Mutating a nanobody against a bacterial peroxiredoxin

The target is a bacterial thioredoxin-dependent peroxiredoxin.

Target sequence: MKPRQKTPNLELNLINDTQWSLHKQEADSFTLLIFYRGLHCPVCKKQLESVKNHLDDLTERGIHVIGISMDTEKRAKKAGEEWDIDELPIGYELSRKTAEEWGLYFSEGISDKEPELFSEPGMFLVNSDGTLYFSSVQSMPFARPSIEDVIKAVDFIKDKDYPARGEA

Starting nanobody, numbered sequentially and not by an antibody scheme: QVQLVESGGGLVQAGGSLRLSCAASGSISSVNTIGWYRQAPGKQREVVATSRSDGSTKYADSVKGRFTISRDNDKNTVDLQMNNLKPEDTADYYCRALQFGSYNGVPIYWGQGTQVTVSS

Folding the sequences together gives this model.
Amino acid sequence: MKPRQKTPNLELNLINDTQWSLHKQEADSFTLLIFYRGLHCPVCKKQLESVKNHLDDLTERGIHVIGISMDTEKRAKKAGEEWDIDELPIGYELSRKTAEEWGLYFSEGISDKEPELFSEPGMFLVNSDGTLYFSSVQSMPFARPSIEDVIKAVDFIKDKDYPARGEA
Amino acid sequence: QVQLVESGGGLVQAGGSLRLSCAASGSISSVNTIGWYRQAPGKQREVVATSRSDGSTKYADSVKGRFTISRDNDKNTVDLQMNNLKPEDTADYYCRALQFGSYNGVPIYWGQGTQVTVSS
Repeated sequence: MKPRQKTPNLELNLINDTQWSLHKQEADSFTLLIFYRGLHCPVCKKQLESVKNHLDDLTERGIHVIGISMDTEKRAKKAGEEWDIDELPIGYELSRKTAEEWGLYFSEGISDKEPELFSEPGMFLVNSDGTLYFSSVQSMPFARPSIEDVIKAVDFIKDKDYPARGEA
Repeated sequence: QVQLVESGGGLVQAGGSLRLSCAASGSISSVNTIGWYRQAPGKQREVVATSRSDGSTKYADSVKGRFTISRDNDKNTVDLQMNNLKPEDTADYYCRALQFGSYNGVPIYWGQGTQVTVSS
């Protein structure tokens, strides 16, 4: 999937017991998708805590944000509580097929604390018309874009009317 | 849409008390988090106290034991009882509500604020 192309379908249940659909989002600028590994991941906790702390900044910029994992409902709700991130939309039970369509990597669990299979990190900005603007995908828990850097980038993009790159 | 209106601010001597009230134009029973923030002149806005829909509360360390947040779903109000006030509590106080849904992102609502001045 390349920037300026239509993104795959993405429909999820959220930890607040509502349903969520990417193509129904009416964001003034972007929908920010944050695929995370699951409840077992301390780096994911730190990332999503940082996103929660920037919610006012994201909302001011017309950005709709969601955290997404392959976790079960129970594990996702536990993350919402234990990480104090239940102010964020958190989608769960991402299917392997959908995660593959988004180009995510997968890992098998290596300890009793990990699920048998889970997706590795991904971050995407999606335009209001459903086309891809930006993607960042990691095969491991580290080296993810910071929310501060993403916000700074969005400010530049809007100020300069900067086109999506990587389209070739 | 939720509209928030703060009241109860004013001038008080150090050691005194004030009760701030946040009146909502819509039901607050459906919001995920509602709370009080403050901004002193030349400072960034900071969280003071929050109340979540499950009844849990959180407080900034600087106000623990002195401030109490309470939510009344029947009156659609969220109050902040401020005791043993200090000059450092001088600020504009704002009510903030947050409710996320299925397709409209994370709507955040702010009140216009009420000023609290604590004289020494």

All structures and mutation effects described here come from computation, not from experiment.

Problem: Binder Asn104, in CDR3, only grazes target Gln25, Glu26 and His64. What does Asn104→Gln do?

Solution: It is predicted to be beneficial, and the variant becomes the template, the design on which further mutations are made. Gln104 hydrogen-bonds to target Glu26, probably thanks to its longer reach, and its backbone bonds to His64. Binder Tyr103 also gains contacts with target Glu26, and binder Arg96 a salt bridge to target Glu87.

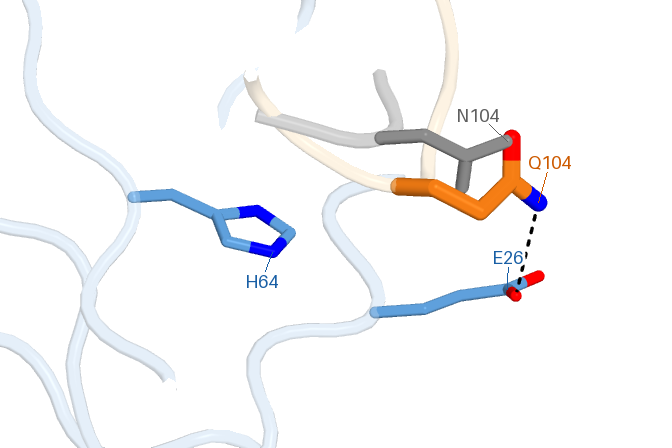
Asn104→Gln, with the old side chain gray, the new one orange, and target Glu26 and His64 blue. These views use one predicted model apiece and draw its polar contacts as dashes; the text follows the consensus of the predictions, so the two can differ.

Problem: Binder Ile108, in CDR3, rests against Leu55, Asp56 and Thr59 on a target helix. How does Ile108→Tyr fare?

Solution: It badly underperforms the template in silico and is dropped. No reliable binding arrangement emerges, perhaps because the ring is too bulky to fit against the helix.

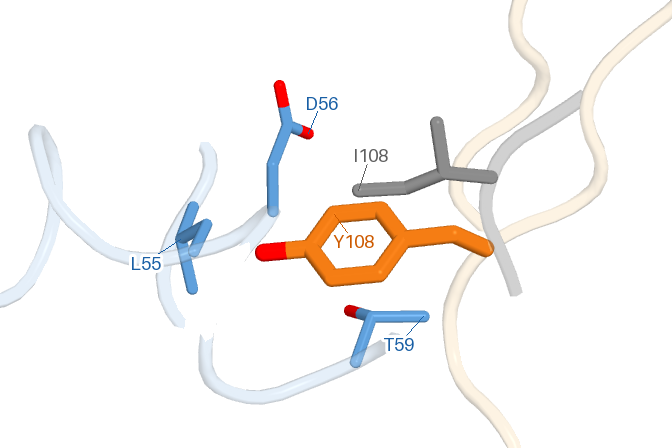
Ile108→Tyr beside target Leu55, Asp56 and Thr59.

Problem: Binder Tyr103, in CDR3, lies against target Lys24 and Glu26 and shares a backbone hydrogen bond with Glu26. What follows from Tyr103→Trp?

Solution: The mutation is predicted to be severely damaging, so the template stays. The nanobody cannot be placed with confidence, which suggests too little room for the larger indole.

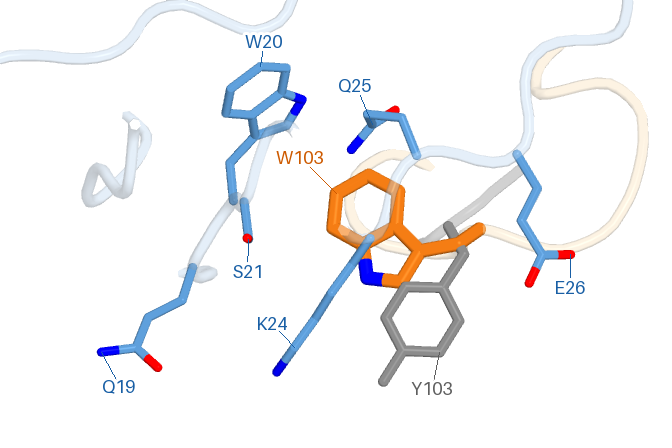
Tyr103→Trp near target Lys24, Gln25 and Glu26.

Problem: Binder Asn32, in CDR1, makes only glancing contact with target Asn16. What is the effect of Asn32→His?

Solution: This variant outperforms the template in silico and replaces it. His32 hydrogen-bonds to the backbone of target Asp86 and leans on Asp86 and Glu87. A ring offering both a flat face and a hydrogen-bond donor plausibly suits this acidic loop.

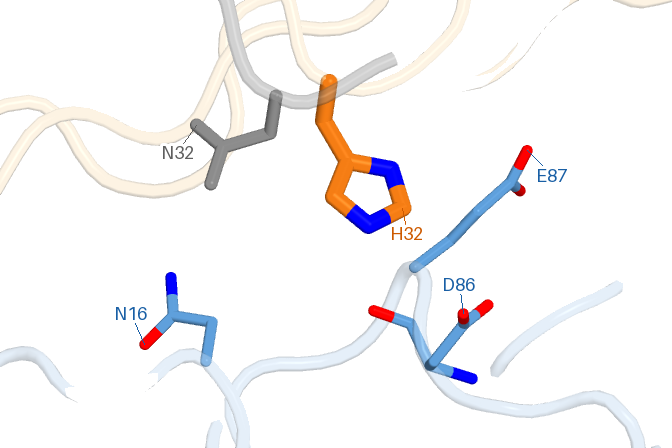
Asn32→His with target Asn16, Asp86 and Glu87.

Problem: Binder Phe100, in CDR3, nestles among target Asn16, Glu87 and Leu88. What happens with Phe100→His?

Solution: It is predicted to be strongly deleterious and is discarded. The modelled complex becomes uncertain, possibly because a smaller, more polar ring fills this partly nonpolar site poorly.

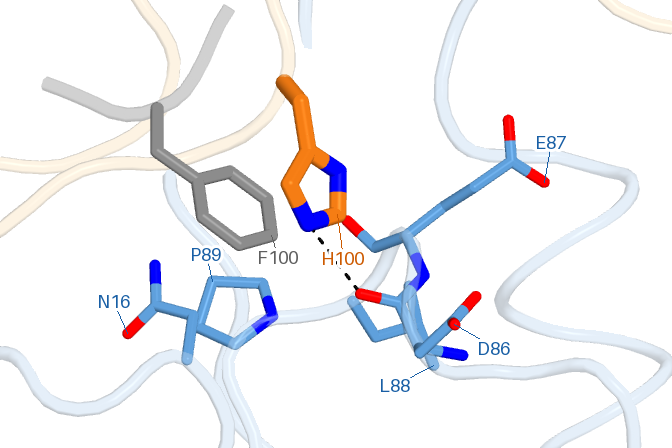
Phe100→His among target Asn16, Glu87, Leu88 and Pro89.

Problem: Binder Arg52 in CDR2 and Arg96 in CDR3 form salt bridges with target Asp86 and Asp56 respectively, while binder Ile108 meets target Leu55, Asp56 and Thr59. What do Arg52→Asn, Arg96→Val and Ile108→Tyr do together?

Solution: The set is predicted to be highly damaging and is rejected, with no dependable model of the complex. Removing two positive charges may hurt, but Tyr108 is already damaging alone, so their cost cannot be separated out.

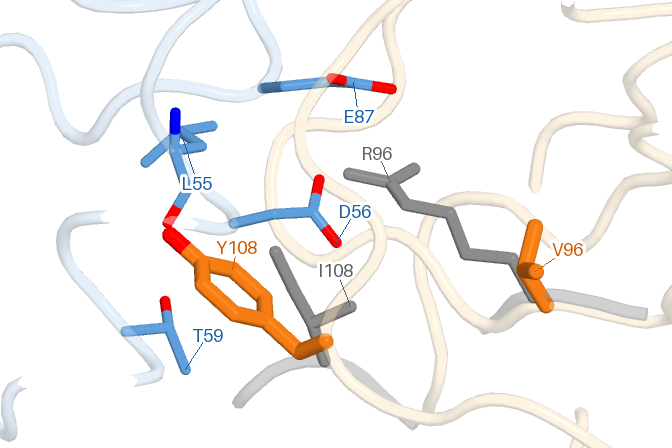
Ile108→Tyr and Arg96→Val, laid onto the earlier design's pose, near target Leu55, Asp56, Thr59 and Glu87.

Problem: Binder Ile108 still sits against target Leu55, Asp56 and Thr59. What does Ile108→Thr bring?

Solution: It underperforms by a wide margin in silico, and isoleucine stays. Thr108 hydrogen-bonds to target Asp56, but the packing is lost. Taken with the tyrosine result, this suggests a need for a medium-sized hydrophobic side chain.

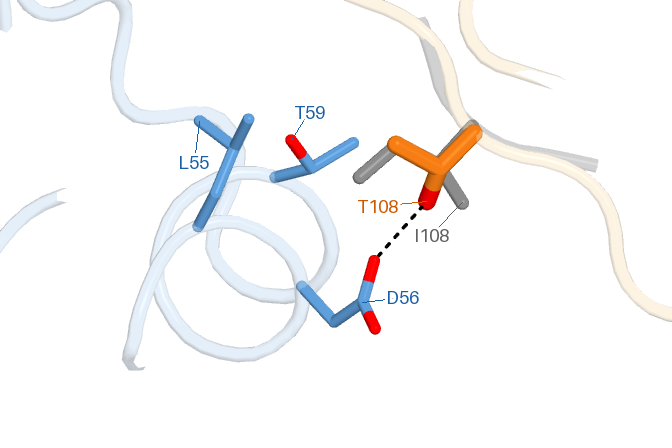
Ile108→Thr beside target Leu55, Asp56 and Thr59.

Problem: Binder Tyr103 touches target Lys24 and Glu26 and pairs with the Glu26 backbone. How does Tyr103→Ser compare?

Solution: It is predicted to be advantageous and enters the template. Ser103 gives up the packing but keeps the backbone hydrogen bond. That bond may matter more than a large ring, though the contacts do not explain the gain.

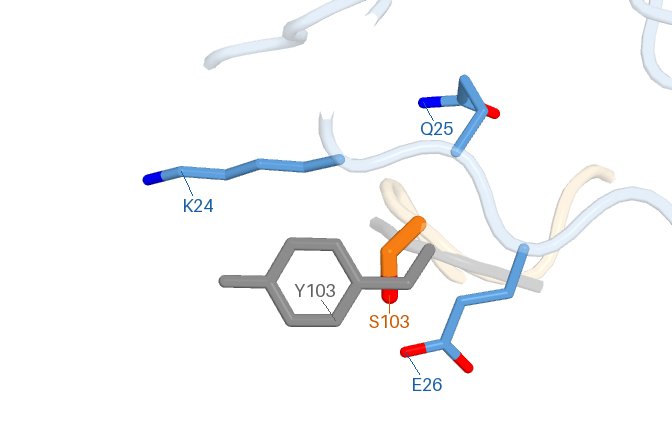
Tyr103→Ser with target Lys24, Gln25 and Glu26.

Problem: In the binder, Val31 of CDR1 has no lasting target contact, Arg52 forms a salt bridge with target Asp86, and Ser103 pairs with the backbone of target Glu26. What comes of Val31→Ile, Arg52→Lys and Ser103→His?

Solution: Together they outperform the template in silico, and all three are carried forward. Ile31 still has no steady partner, while Lys52 bridges both Asp84 and Asp86 of the target. His103 keeps the backbone pairing, lies against target Ser21 and Lys24, and hydrogen-bonds to the Ser21 backbone. Elsewhere, binder Phe100 reaches target Leu14 and binder Ser102 bonds to the backbone of target Gln19, though binder Gly105 loses its bond to target His64. The added contacts may explain the gain, but this round isolates no single mutation.

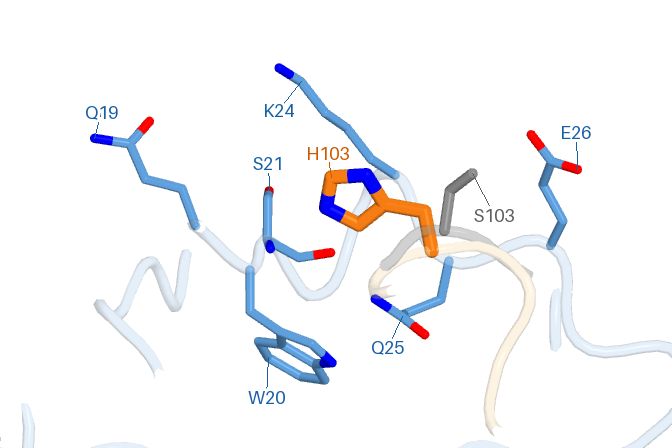
Ser103→His near target Gln19, Ser21, Lys24 and Glu26.

Problem: Binder Gly105, in CDR3, now only brushes target His64. What does Gly105→Pro do?

Solution: Proline is predicted to be very damaging and is not kept. No convincing complex is modelled. The loop may need a backbone shape or a close approach that glycine allows.

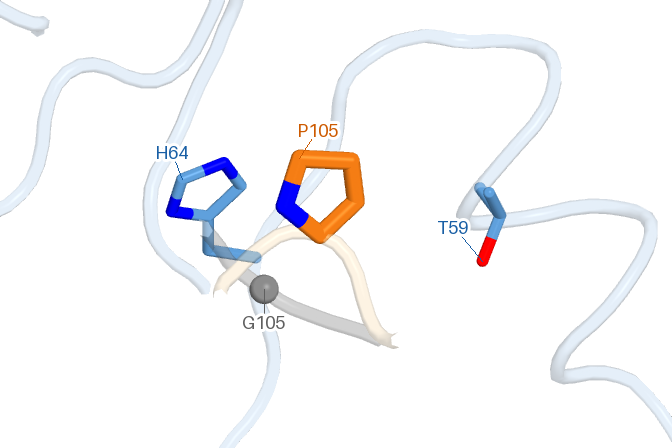
Gly105→Pro near target Thr59 and His64.

Problem: Binder Asp54 and Thr57, in CDR2, lack persistent target contacts, and binder Gly105 skims target His64. How do Asp54→Asn, Thr57→Leu and Gly105→Ser fare?

Solution: The trio underperforms heavily in silico, leaving the template unchanged. The binder's placement is unresolved. Losing glycine is a plausible cause, though the CDR2 mutations may contribute.

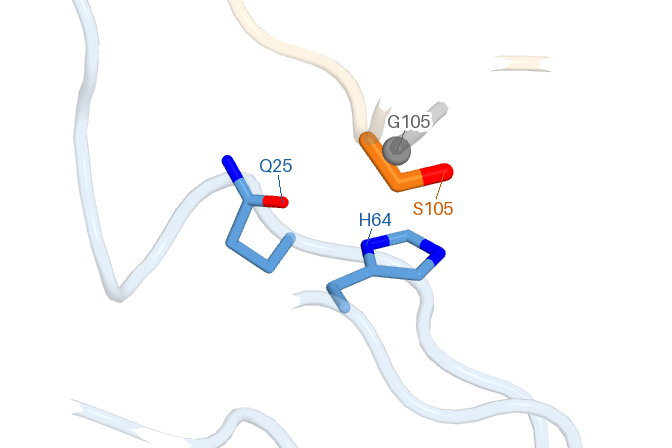
Gly105→Ser with target Gln25 and His64.

Problem: Binder Ser56 in CDR2 and Gln99 in CDR3 have no regular target partner, while binder Gly105 lies at the edge of target His64. What about Ser56→Ile, Gln99→Glu and Gly105→Ser?

Solution: This combination is predicted to be strongly deleterious and is set aside, again without a trustworthy pose. Ser105 is shared with the previous round, but an added negative charge could also be unwelcome near an acidic surface.

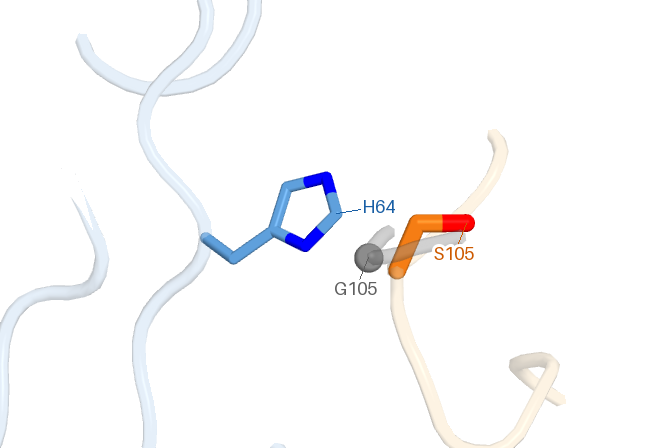
Gly105→Ser beside target His64.

Problem: Binder Ser102, in CDR3, hydrogen-bonds to the backbone of target Gln19 and, through its own backbone, to target Trp20 and Gln25. What results from Ser102→Trp?

Solution: It underperforms in silico, so serine remains. Trp102 spreads over target Leu14 to Asn16 and Asp86 to Pro89, and binder His103 and Gln104 find new contacts around target Lys24 and Gln25. However, the serine's bonds vanish, binder Phe100 loses target Leu14 and Pro89, and His103 loses its bond to target Ser21. The indole seems to compete with Phe100 for the same patch.

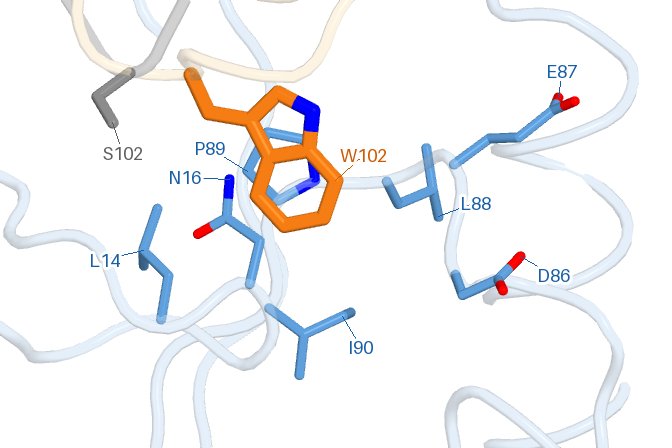
Ser102→Trp with target Leu14, Asn16, Glu87 and Pro89.

Problem: Binder Gly105 has just its faint contact with target His64. What is the effect of Gly105→Asn?

Solution: It is predicted to be severely deleterious, and glycine stays. No settled binding mode appears. Even asparagine, which can often adopt glycine-like backbone angles, does not substitute, so there may be no room for a side chain.

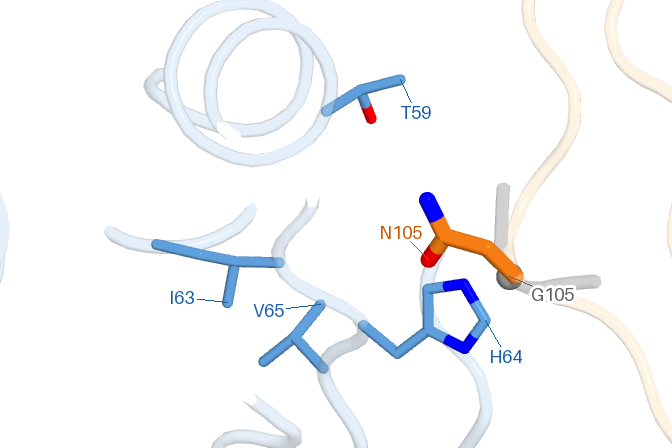
Gly105→Asn near target Thr59, Ile63, His64 and Val65.

Problem: Binder Ser29, in CDR1, makes no consistent contact with the target. What does Ser29→Ala change?

Solution: The mutation is predicted to be neutral and is not adopted. Ala29 does not engage the target either, which probably explains the indifference.

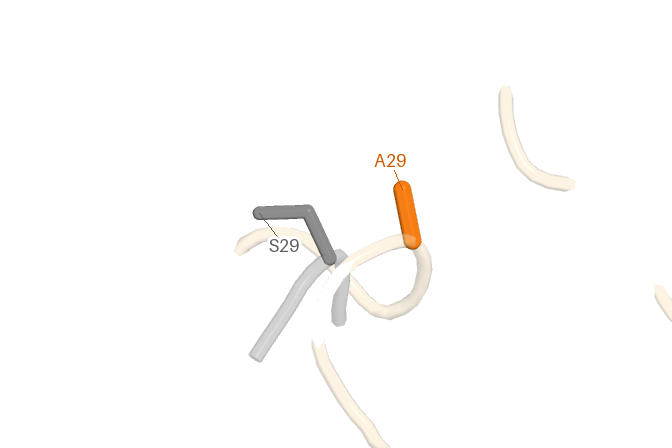
Ser29→Ala, with no target residue close enough to draw.

Problem: Binder Ser56 has no stable hold on the target. What does Ser56→Ile do alone?

Solution: It is predicted to be tolerated, with no real gain, and the template stands. Ile56 forms no lasting contact. The damage in the earlier trio therefore probably involves Ser105, Glu99 or both.

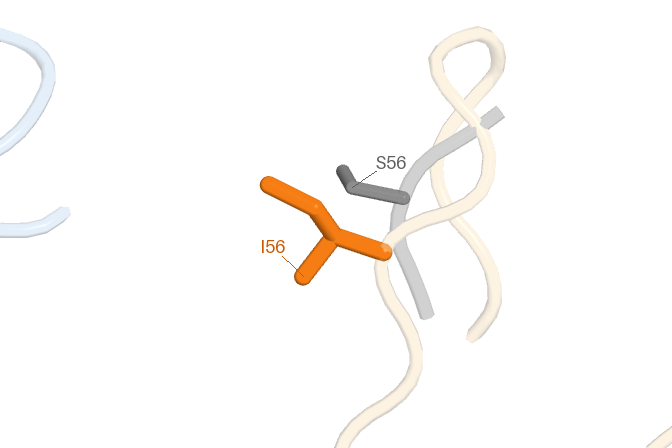
Ser56→Ile, with no target residue near enough to show.

Problem: Binder His32 leans on target Asp86 and Glu87, binder Arg96 bridges to target Asp56, and binder His103 engages target Ser21, Lys24 and Glu26. What follows from His32→Lys, Arg96→His and His103→Ser?

Solution: The variant greatly underperforms in silico and is dropped. The nanobody shifts, and its Phe100 loses target Leu14, Asn16 and Pro89. Lys32 gains a salt bridge to target Asp86, His96 trades the salt bridge to target Asp56 for a hydrogen bond and packing, and Ser103 makes only a backbone bond to target Gln25. The new charge pair apparently cannot offset these losses, though no one mutation can be blamed.

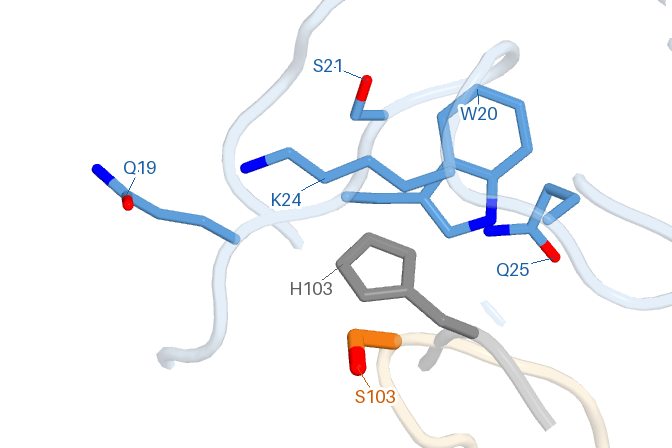
His103→Ser near target Ser21, Lys24 and Gln25.

The best design overall comes from the ninth round and far outperforms the starting nanobody in silico. It carries Val31→Ile, Asn32→His, Arg52→Lys, Tyr103→His and Asn104→Gln, and its interface is predicted with confidence.

Final sequence: QVQLVESGGGLVQAGGSLRLSCAASGSISSIHTIGWYRQAPGKQREVVATSKSDGSTKYADSVKGRFTISRDNDKNTVDLQMNNLKPEDTADYYCRALQFGSHQGVPIYWGQGTQVTVSS

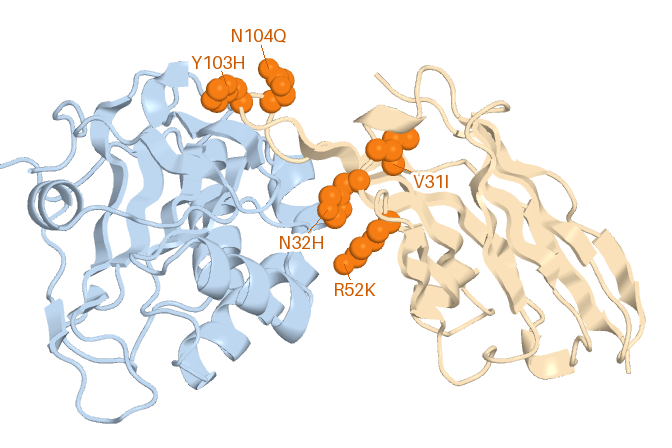
The final complex, with the target pale blue, the binder pale orange and side chains that differ from the start as orange spheres.

The predictions favor a binder that meets the target's acidic residues with positive charges and hydrogen-bond donors. Binder Lys52, Lys58, His32 and Thr33, helped by packing from Leu98, cover the target loop bearing Asp84, Asp86 and Glu87, while binder Arg96 and Trp110 hold target Asp56. They also favor well-fitted hydrophobic side chains: binder Phe100 on the patch around target Leu14, Leu88 and Pro89, and binder Val106 and Ile108 against target Leu55.

In the intervening stretch of CDR3, the predictions prefer a small polar residue at 102, histidine or serine at 103, glutamine at 104 and glycine at 105, an arrangement that lets the loop's backbone hydrogen-bond to the target. They disfavor tryptophan at 102 or 103, histidine at 100, tyrosine or threonine at 108, and every tested replacement of Gly105. Keeping Arg96 looks prudent, although it is changed only in combinations, and the single mutations at binder positions 29 and 56 offer no predicted gain.